Biochemist: The target is an HD/PDEase domain-containing protein from Dikarya, possibly just one domain of it, and the binder is a 77-residue minibinder.

Target sequence: MCPTFTLDNASNPSTSDIPQCVPSDPISRSAYAVAASHLPPAILNHSLRVWIYARTLFTSQSQSQSETIEPPHRLALLFTACIMHDIGAIPAFAHIGSVDELQRFEIEGADAAVAQLKSSGDPSISPVDIDEVWRAIALHTTPQIAERMGGMVRIVRLAVLTDFGRGDVEESVRKEVESQFGRLEIEKVLGDAIVKQALDSPMPEKKAPAASWPNNLLEARRAHSERDGVNKRS

Starting binder: SEEFDKLTATEQKEYNTEMIEIDAEEIEELAEQLREVIEAGDSPENQERAEELLRQINAVDDEKFESQFKLLVRLMI

Predicted structure:
Amino acid sequence: MCPTFTLDNASNPSTSDIPQCVPSDPISRSAYAVAASHLPPAILNHSLRVWIYARTLFTSQSQSQSETIEPPHRLALLFTACIMHDIGAIPAFAHIGSVDELQRFEIEGADAAVAQLKSSGDPSISPVDIDEVWRAIALHTTPQIAERMGGMVRIVRLAVLTDFGRGDVEESVRKEVESQFGRLEIEKVLGDAIVKQALDSPMPEKKAPAASWPNNLLEARRAHSERDGVNKRS
Amino acid sequence: SEEFDKLTATEQKEYNTEMIEIDAEEIEELAEQLREVIEAGDSPENQERAEELLRQINAVDDEKFESQFKLLVRLMI
Repeated sequence: MCPTFTLDNASNPSTSDIPQCVPSDPISRSAYAVAASHLPPAILNHSLRVWIYARTLFTSQSQSQSETIEPPHRLALLFTACIMHDIGAIPAFAHIGSVDELQRFEIEGADAAVAQLKSSGDPSISPVDIDEVWRAIALHTTPQIAERMGGMVRIVRLAVLTDFGRGDVEESVRKEVESQFGRLEIEKVLGDAIVKQALDSPMPEKKAPAASWPNNLLEARRAHSERDGVNKRS
Repeated sequence: SEEFDKLTATEQKEYNTEMIEIDAEEIEELAEQLREVIEAGDSPENQERAEELLRQINAVDDEKFESQFKLLVRLMI
């Protein structure tokens, strides 16, 4: 009997469904499972590309800072931040049912990541770790401020910018990453999701507060809709 | 593609201007046809053609908006 048939049978659905770039530790695998079950393909791919860019930045930073933090623990937290950073754009996490619960999608994603880390029950995850993951996600669309904050907040911000063509990654590296995880119209998919949750909420200004990236997108869509209505008058 | 990835503030302005000029020419051609239909009178045929031209104008405008929206997503984050 040929061993190759054993390999076909050993193609475990959960193993074959998990990209090799996902860290093998339980924290990362659990965060990936949540993200993969909720994120549409475009947003999941974007989050995986962000992880790849963030991992490179983290590795470079860790080499120069000398080693007060265990690499596997910190990488699992960074992966969780990256893979879950846009999960607040998904209806299941948007919390638009009550005005008192309305908050921008960055905070929804940050809250979801914290809940995920707490659900792991891993006592090595400290309140400081939780807070750092929360801030990295909550601030990932906050220009200048997030870049000036150190640690995971800066790394996630720069990785997000890199995936939108505003980072220092070499073009050949970008093309290779995008060949593994295609863009799938991420700008449209993510932008539409953010605008939709604001428009569906009872108080859009809480989902898309002034001077925020969600507000920039909401206002552009509103201006287009007003012109569209004018064009349709007859 | 490298030009798309290197959008700066100046390139944003140039891109937006070029897209507006292209779409304006196409829309202007359709708007001229619409004006001619309106001047031809109020027949049911002319009303149906006017509605078709309005749909075509809106389709061009929607395509332009979607391109600009994607650019906004990238540049304002």

What is the site like?

Structural biologist: It is mostly helical, with nonpolar target residues such as F164, W213 and L217 among charged ones such as E185, E187, R221 and R227. The binder lays its third helix across them. Every structure and binding outcome here is a prediction, with no measurement behind it. Each variant is compared with the baseline, the best design so far.

Biochemist: In that helix, D61 forms a salt bridge with target R227, and F69 rests on target G191, V195 and L217. Can I order D61N with F69N without worrying about losing binding?

Structural biologist: No, predicted binding drops, and no reliable pose emerges. Losing the salt bridge, the ring's packing or both could be responsible.

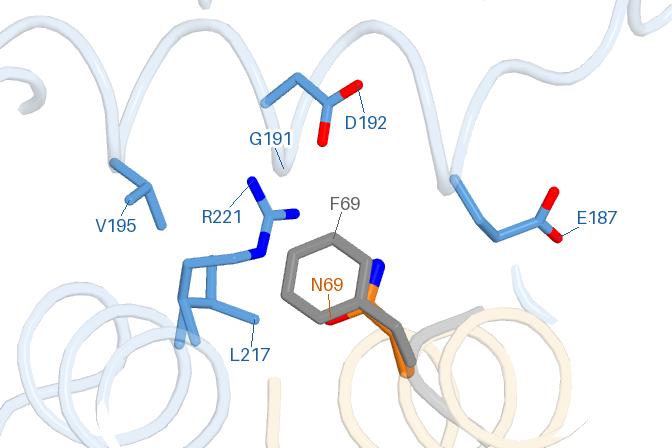
F69N near target G191, V195 and L217, with the old side chain gray, the new one orange and target residues blue. Here and below, any dashes link polar atoms that lie close in one sampled model; the description keeps to bonds found in a majority of the models.

Biochemist: F4, in helix 1, has no consistent contact, while M76, in helix 3, touches target N216. Weaker or stronger: the binder with F4Y and M76S?

Structural biologist: Much stronger in the prediction, so this becomes the baseline. Y4 lies against target E185, S76 hydrogen-bonds to target W213, and binder D5 now reaches target L184 and E185. Either replacement, or both, may supply the gain.

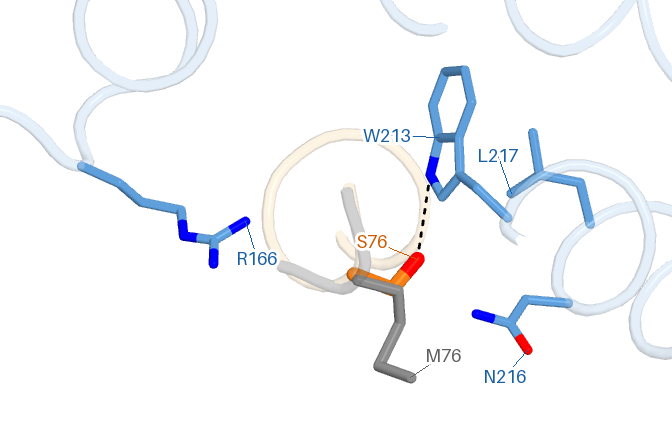
M76S beside target W213 and N216.

Biochemist: R74, in helix 3, touches target F164, pairs with E187, bonds through its backbone to R166 and sits near R183. Is R74F predicted to bind more strongly?

Structural biologist: Yes, it appears to, and it is carried forward. F74 still contacts target F164 and E187, while binder K13, V73 and I77 gain contacts with target G165, F164 and V160, respectively. In this setting, added packing and less repulsion from R183 may outweigh the lost salt bridge.

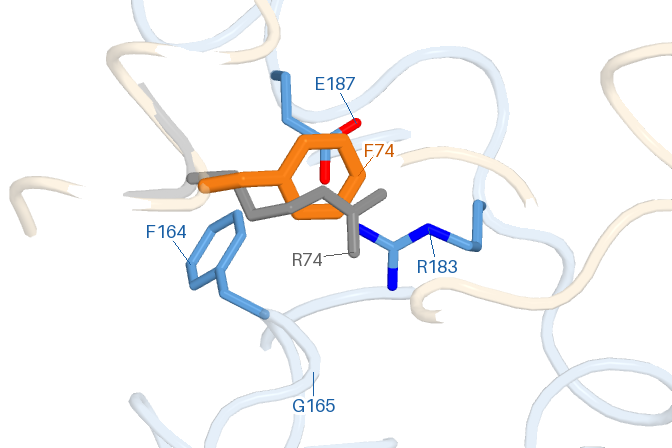
R74F among target F164, R183 and E187.

Biochemist: Y4 touches target E185, and F65, in helix 3, lies across target A220, R221 and H224. Would swapping the baseline for Y4R with F65Y improve our hit?

Structural biologist: No, it is a large predicted setback, with no dependable placement of the binder. Removing one ring or adding a hydroxyl to the other could disturb packing.

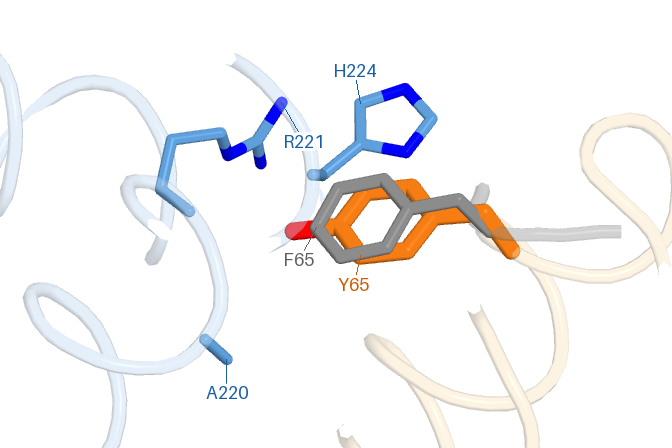
F65Y beside target A220, R221 and H224.

Biochemist: Take those same residues plus F69, on the target's G191, V195 and L217 patch. Tell me whether Y4I, F65Y and F69Y together affect binding.

Structural biologist: They seem to: modelled binding weakens sharply. I4 has no stable partner. Y65 hydrogen-bonds to target R221 but leaves A220, and Y69 bonds to the target backbone at G191 and D192 but leaves V195. The new bonds may not repay the lost packing and the cost of stripping water from hydroxyls.

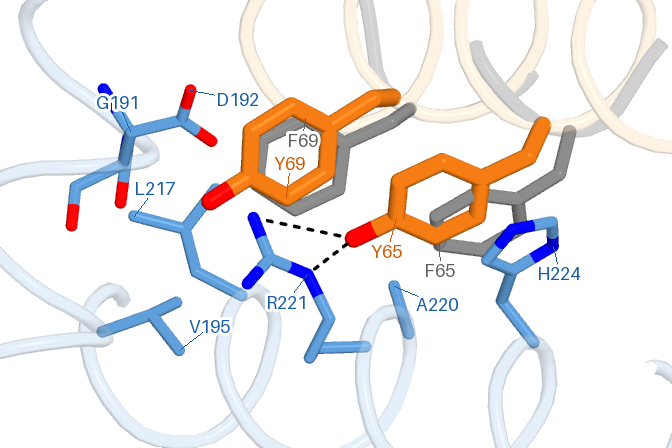
F65Y and F69Y with target G191, D192, V195 and R221.

Biochemist: Loop residue L7 grazes target E178 and R183. D62, in helix 3, hydrogen-bonds to target H224 near D228. Judge L7I with D62I: does binding drop?

Structural biologist: Yes, it is predicted to drop steeply, and the pose is uncertain. Isoleucine cannot make aspartate's side-chain hydrogen bond, a plausible cause, though L7I may contribute.

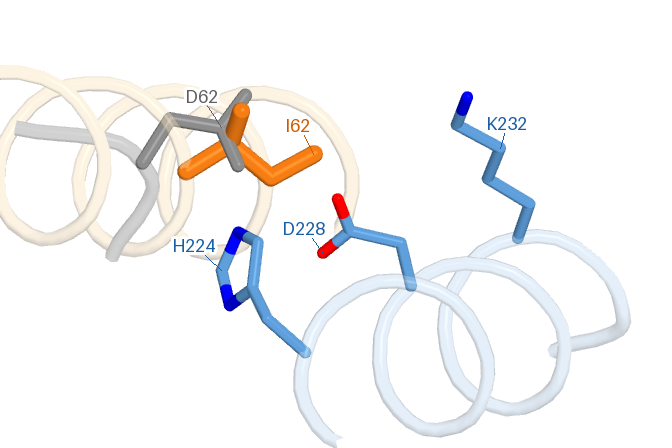
D62I overlaid on the baseline pose, near target H224, D228 and K232.

Biochemist: K13, in helix 2, bonds to the backbone of target G165, and F74 rests on target F164 and E187. Can I order K13R with F74M without losing binding?

Structural biologist: Yes, predicted binding holds steady, so the baseline stays. R13 keeps the G165 bond. M74 covers the same surface and adds a backbone bond to target R166, suggesting that a ring is unnecessary there.

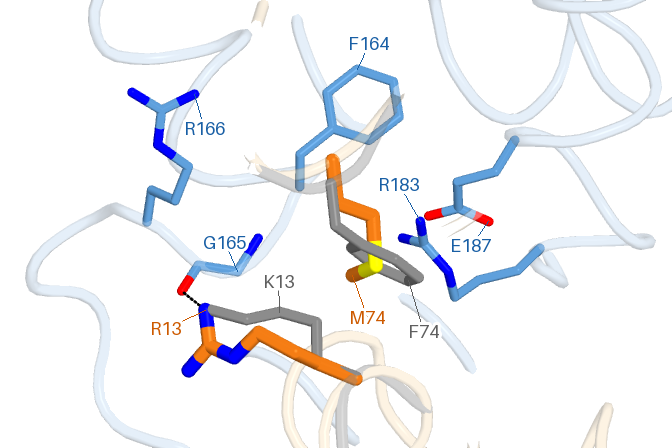
K13R and F74M with target F164, G165, R166 and E187.

Biochemist: V73, in helix 3, contacts target F164, E187 and W213. Terminal I77 nestles against target T141, V160, F164 and W213, with backbone bonds to R157 and R166. Weaker or stronger with V73S and I77W?

Structural biologist: Far weaker by prediction, with no convincing bound arrangement. Serine offers less nonpolar surface, and tryptophan may be too bulky for isoleucine's niche. Either could unseat this end.

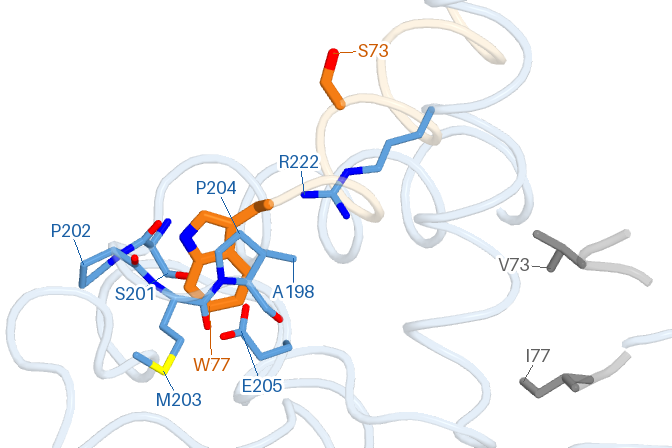
V73S and I77W overlaid on the baseline pose, with target A198, P202, M203 and R222.

Biochemist: K13 bonds to target G165, D61 pairs with target R227, and the backbone of L75, in helix 3, bonds to target R166. Is the K13Q, D61T and L75I variant predicted to bind more strongly?

Structural biologist: No, it appears to bind much more weakly, and its contacts cannot be trusted. Removing D61's charge again accompanies a loss, which implicates the salt bridge without isolating it.

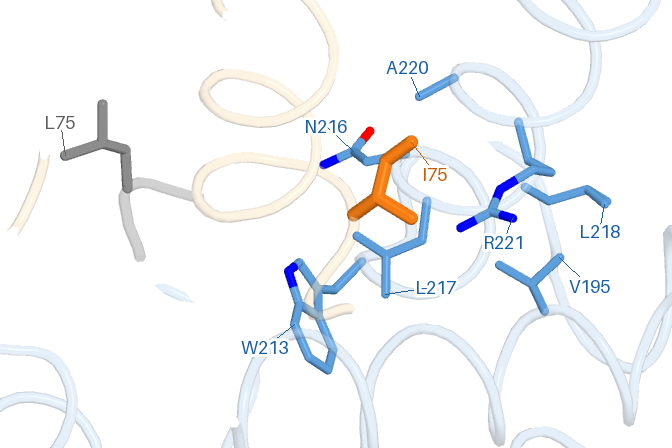
L75I overlaid on the baseline pose, with target W213, N216 and L217.

Biochemist: Loop residue T8 sits against target R174 and K175. Would switching to T8W improve our hit?

Structural biologist: No, it is a major computed setback, leaving no well-defined pose. The large indole probably does not fit where threonine does.

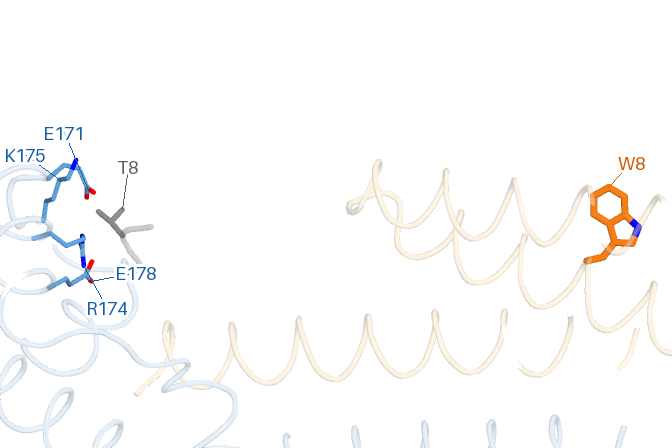
T8W overlaid on the baseline pose, near target E171, R174, K175 and E178.

Biochemist: F65 covers target A220, R221 and H224. Tell me whether F65N alone affects binding.

Structural biologist: It seems to: predicted binding weakens greatly, and the binder finds no clear seat. A small polar amide presumably cannot replace the ring's broad contact.

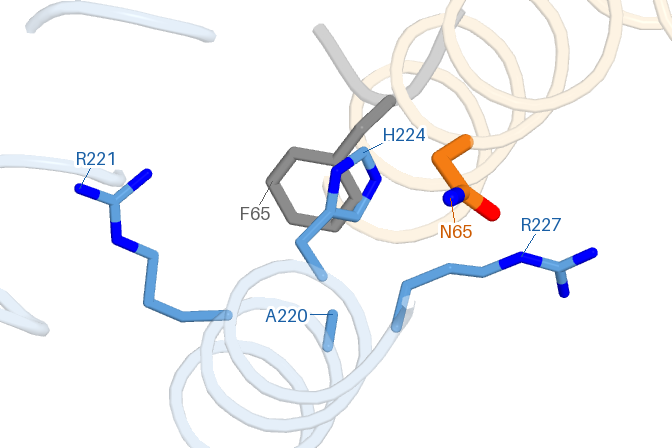
F65N beside target A220, R221 and H224.

Biochemist: In helix 3, L54 has no lasting contact, F74 touches target F164 and E187, and L75's backbone bonds to target R166. Judge L54Q, F74R and L75E together: does binding drop?

Structural biologist: No, predicted binding climbs, making this the baseline. R74 regains its salt bridge with target E187 and its backbone bond to R166. Q54 only brushes target N231, and E75 skims R166. Since phenylalanine beats arginine in the single replacement, the gain may come from the other replacements or the combination, perhaps through E75's charge near R166. The contacts don't settle it.

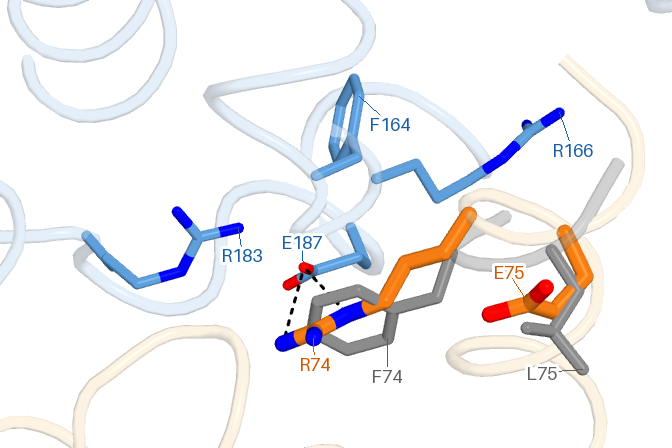
F74R and L75E with target F164, R166, R183 and E187.

Biochemist: Q54 brushes target N231, and F69 rests on target G191, V195 and L217. Can I order Q54K with F69M without sacrificing binding?

Structural biologist: Yes, binding is expected to hold, and the baseline is unchanged. K54 just reaches target S234, and M69 keeps only L217, so covering the whole patch seems optional.

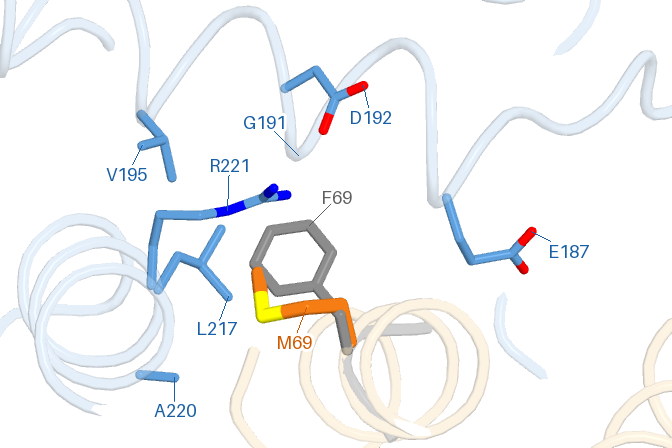
F69M near target G191, V195 and L217.

Biochemist: With F69 still on that patch, is the binder weaker or stronger with F69E?

Structural biologist: Neither, as modelled, so F69 stays. E69 gives up the packing and approaches the like-charged target D192, but forms a salt bridge with R221 that may compensate.

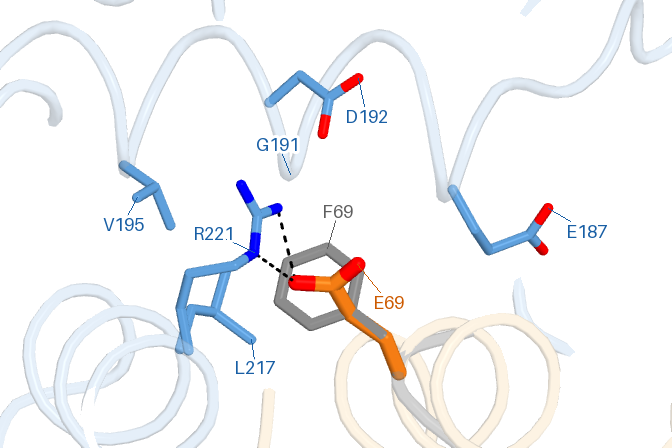
F69E near target D192, L217 and R221.

Biochemist: K70, in helix 3, pairs with target E185 and touches E187, while R74 pairs with E187 and touches F164. Is K70R with R74M predicted to bind more strongly?

Structural biologist: No, it appears comparable and is not kept. R70 preserves lysine's contacts. M74 keeps the packing and sheds both the salt bridge and the repulsion from target R183, which may roughly cancel here.

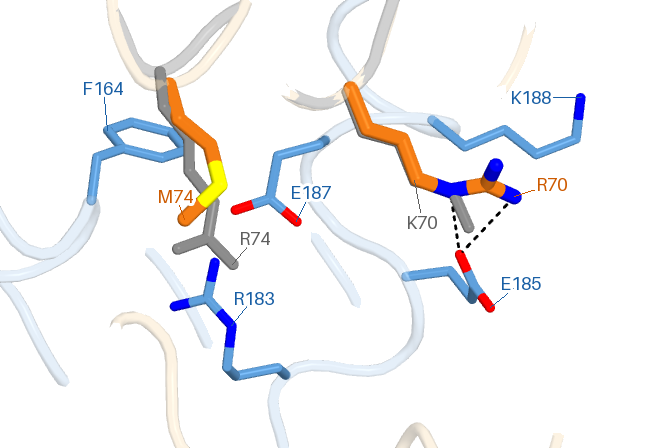
K70R and R74M with target F164, R183, E185 and E187.

Biochemist: S1, at the binder's tip, hardly meets target E185. Would swapping in S1N improve our hit?

Structural biologist: No, it is predicted to be a lateral change, so S1 remains. N1 makes the same marginal contact, probably too slight to matter.

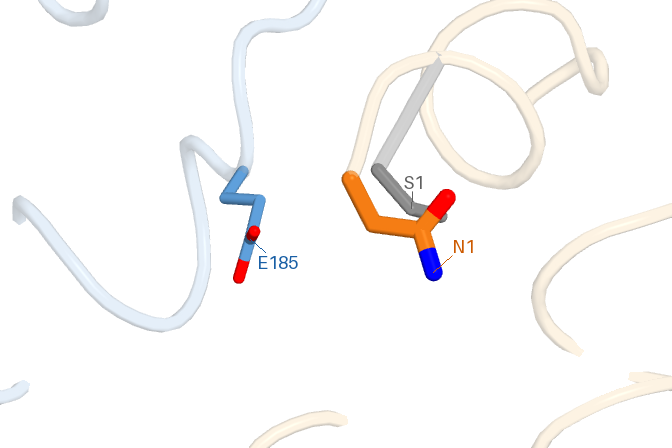
S1N near target E185.

Biochemist: L7 grazes target E178 and R183, as Q54 does target N231. Tell me whether L7Y with Q54D affects binding.

Structural biologist: It doesn't appear to in the prediction, and the baseline stands. Both new residues keep those glancing contacts, suggesting tolerant positions at the rim.

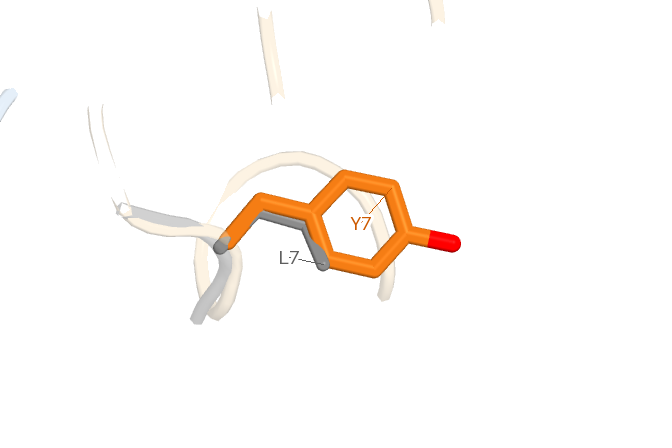
L7Y, with no target residue close enough to be drawn.

Biochemist: Which design is best overall?

Structural biologist: The one carrying F4Y, L54Q, L75E and M76S, with position 74 back at arginine. It has a confidently modelled interface and is predicted to bind far better than the start.

Final binder: SEEYDKLTATEQKEYNTEMIEIDAEEIEELAEQLREVIEAGDSPENQERAEELQRQINAVDDEKFESQFKLLVRESI

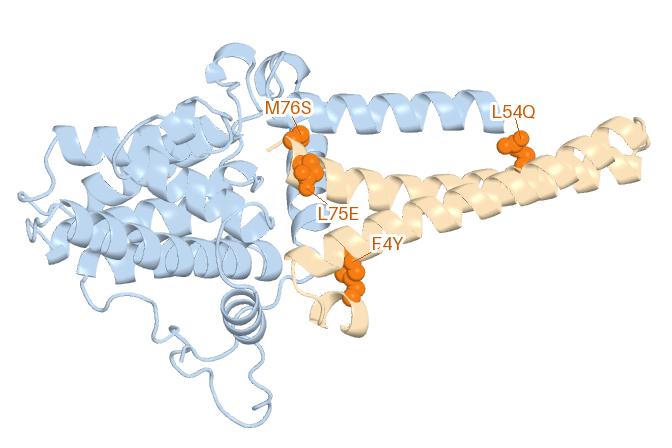
The final complex, with the target pale blue, the binder pale orange and side chains that differ from the start as orange spheres.

Biochemist: What does this target want from a binder?

Structural biologist: The predictions favor a third helix with phenylalanine at 65, against target A220, R221 and H224, and a compact residue such as threonine at loop position 8. On evidence from combined replacements, they also favor aspartates at 61 and 62 facing target R227 and H224, nonpolar V73 and I77 near target W213, Y4 together with S76, and Q54 and E75 alongside R74.

Binder position 74 accepts arginine, phenylalanine or methionine, all able to lie against target F164 and E187, with the preference depending on context. Position 69 tolerates methionine or glutamate, and 1 and 54 look permissive. Avoid tryptophan at 8 and asparagine at 65, and be wary of tyrosine at 65, of removing the charges at 61 and 62, and of pairing a polar 73 with a bulky 77.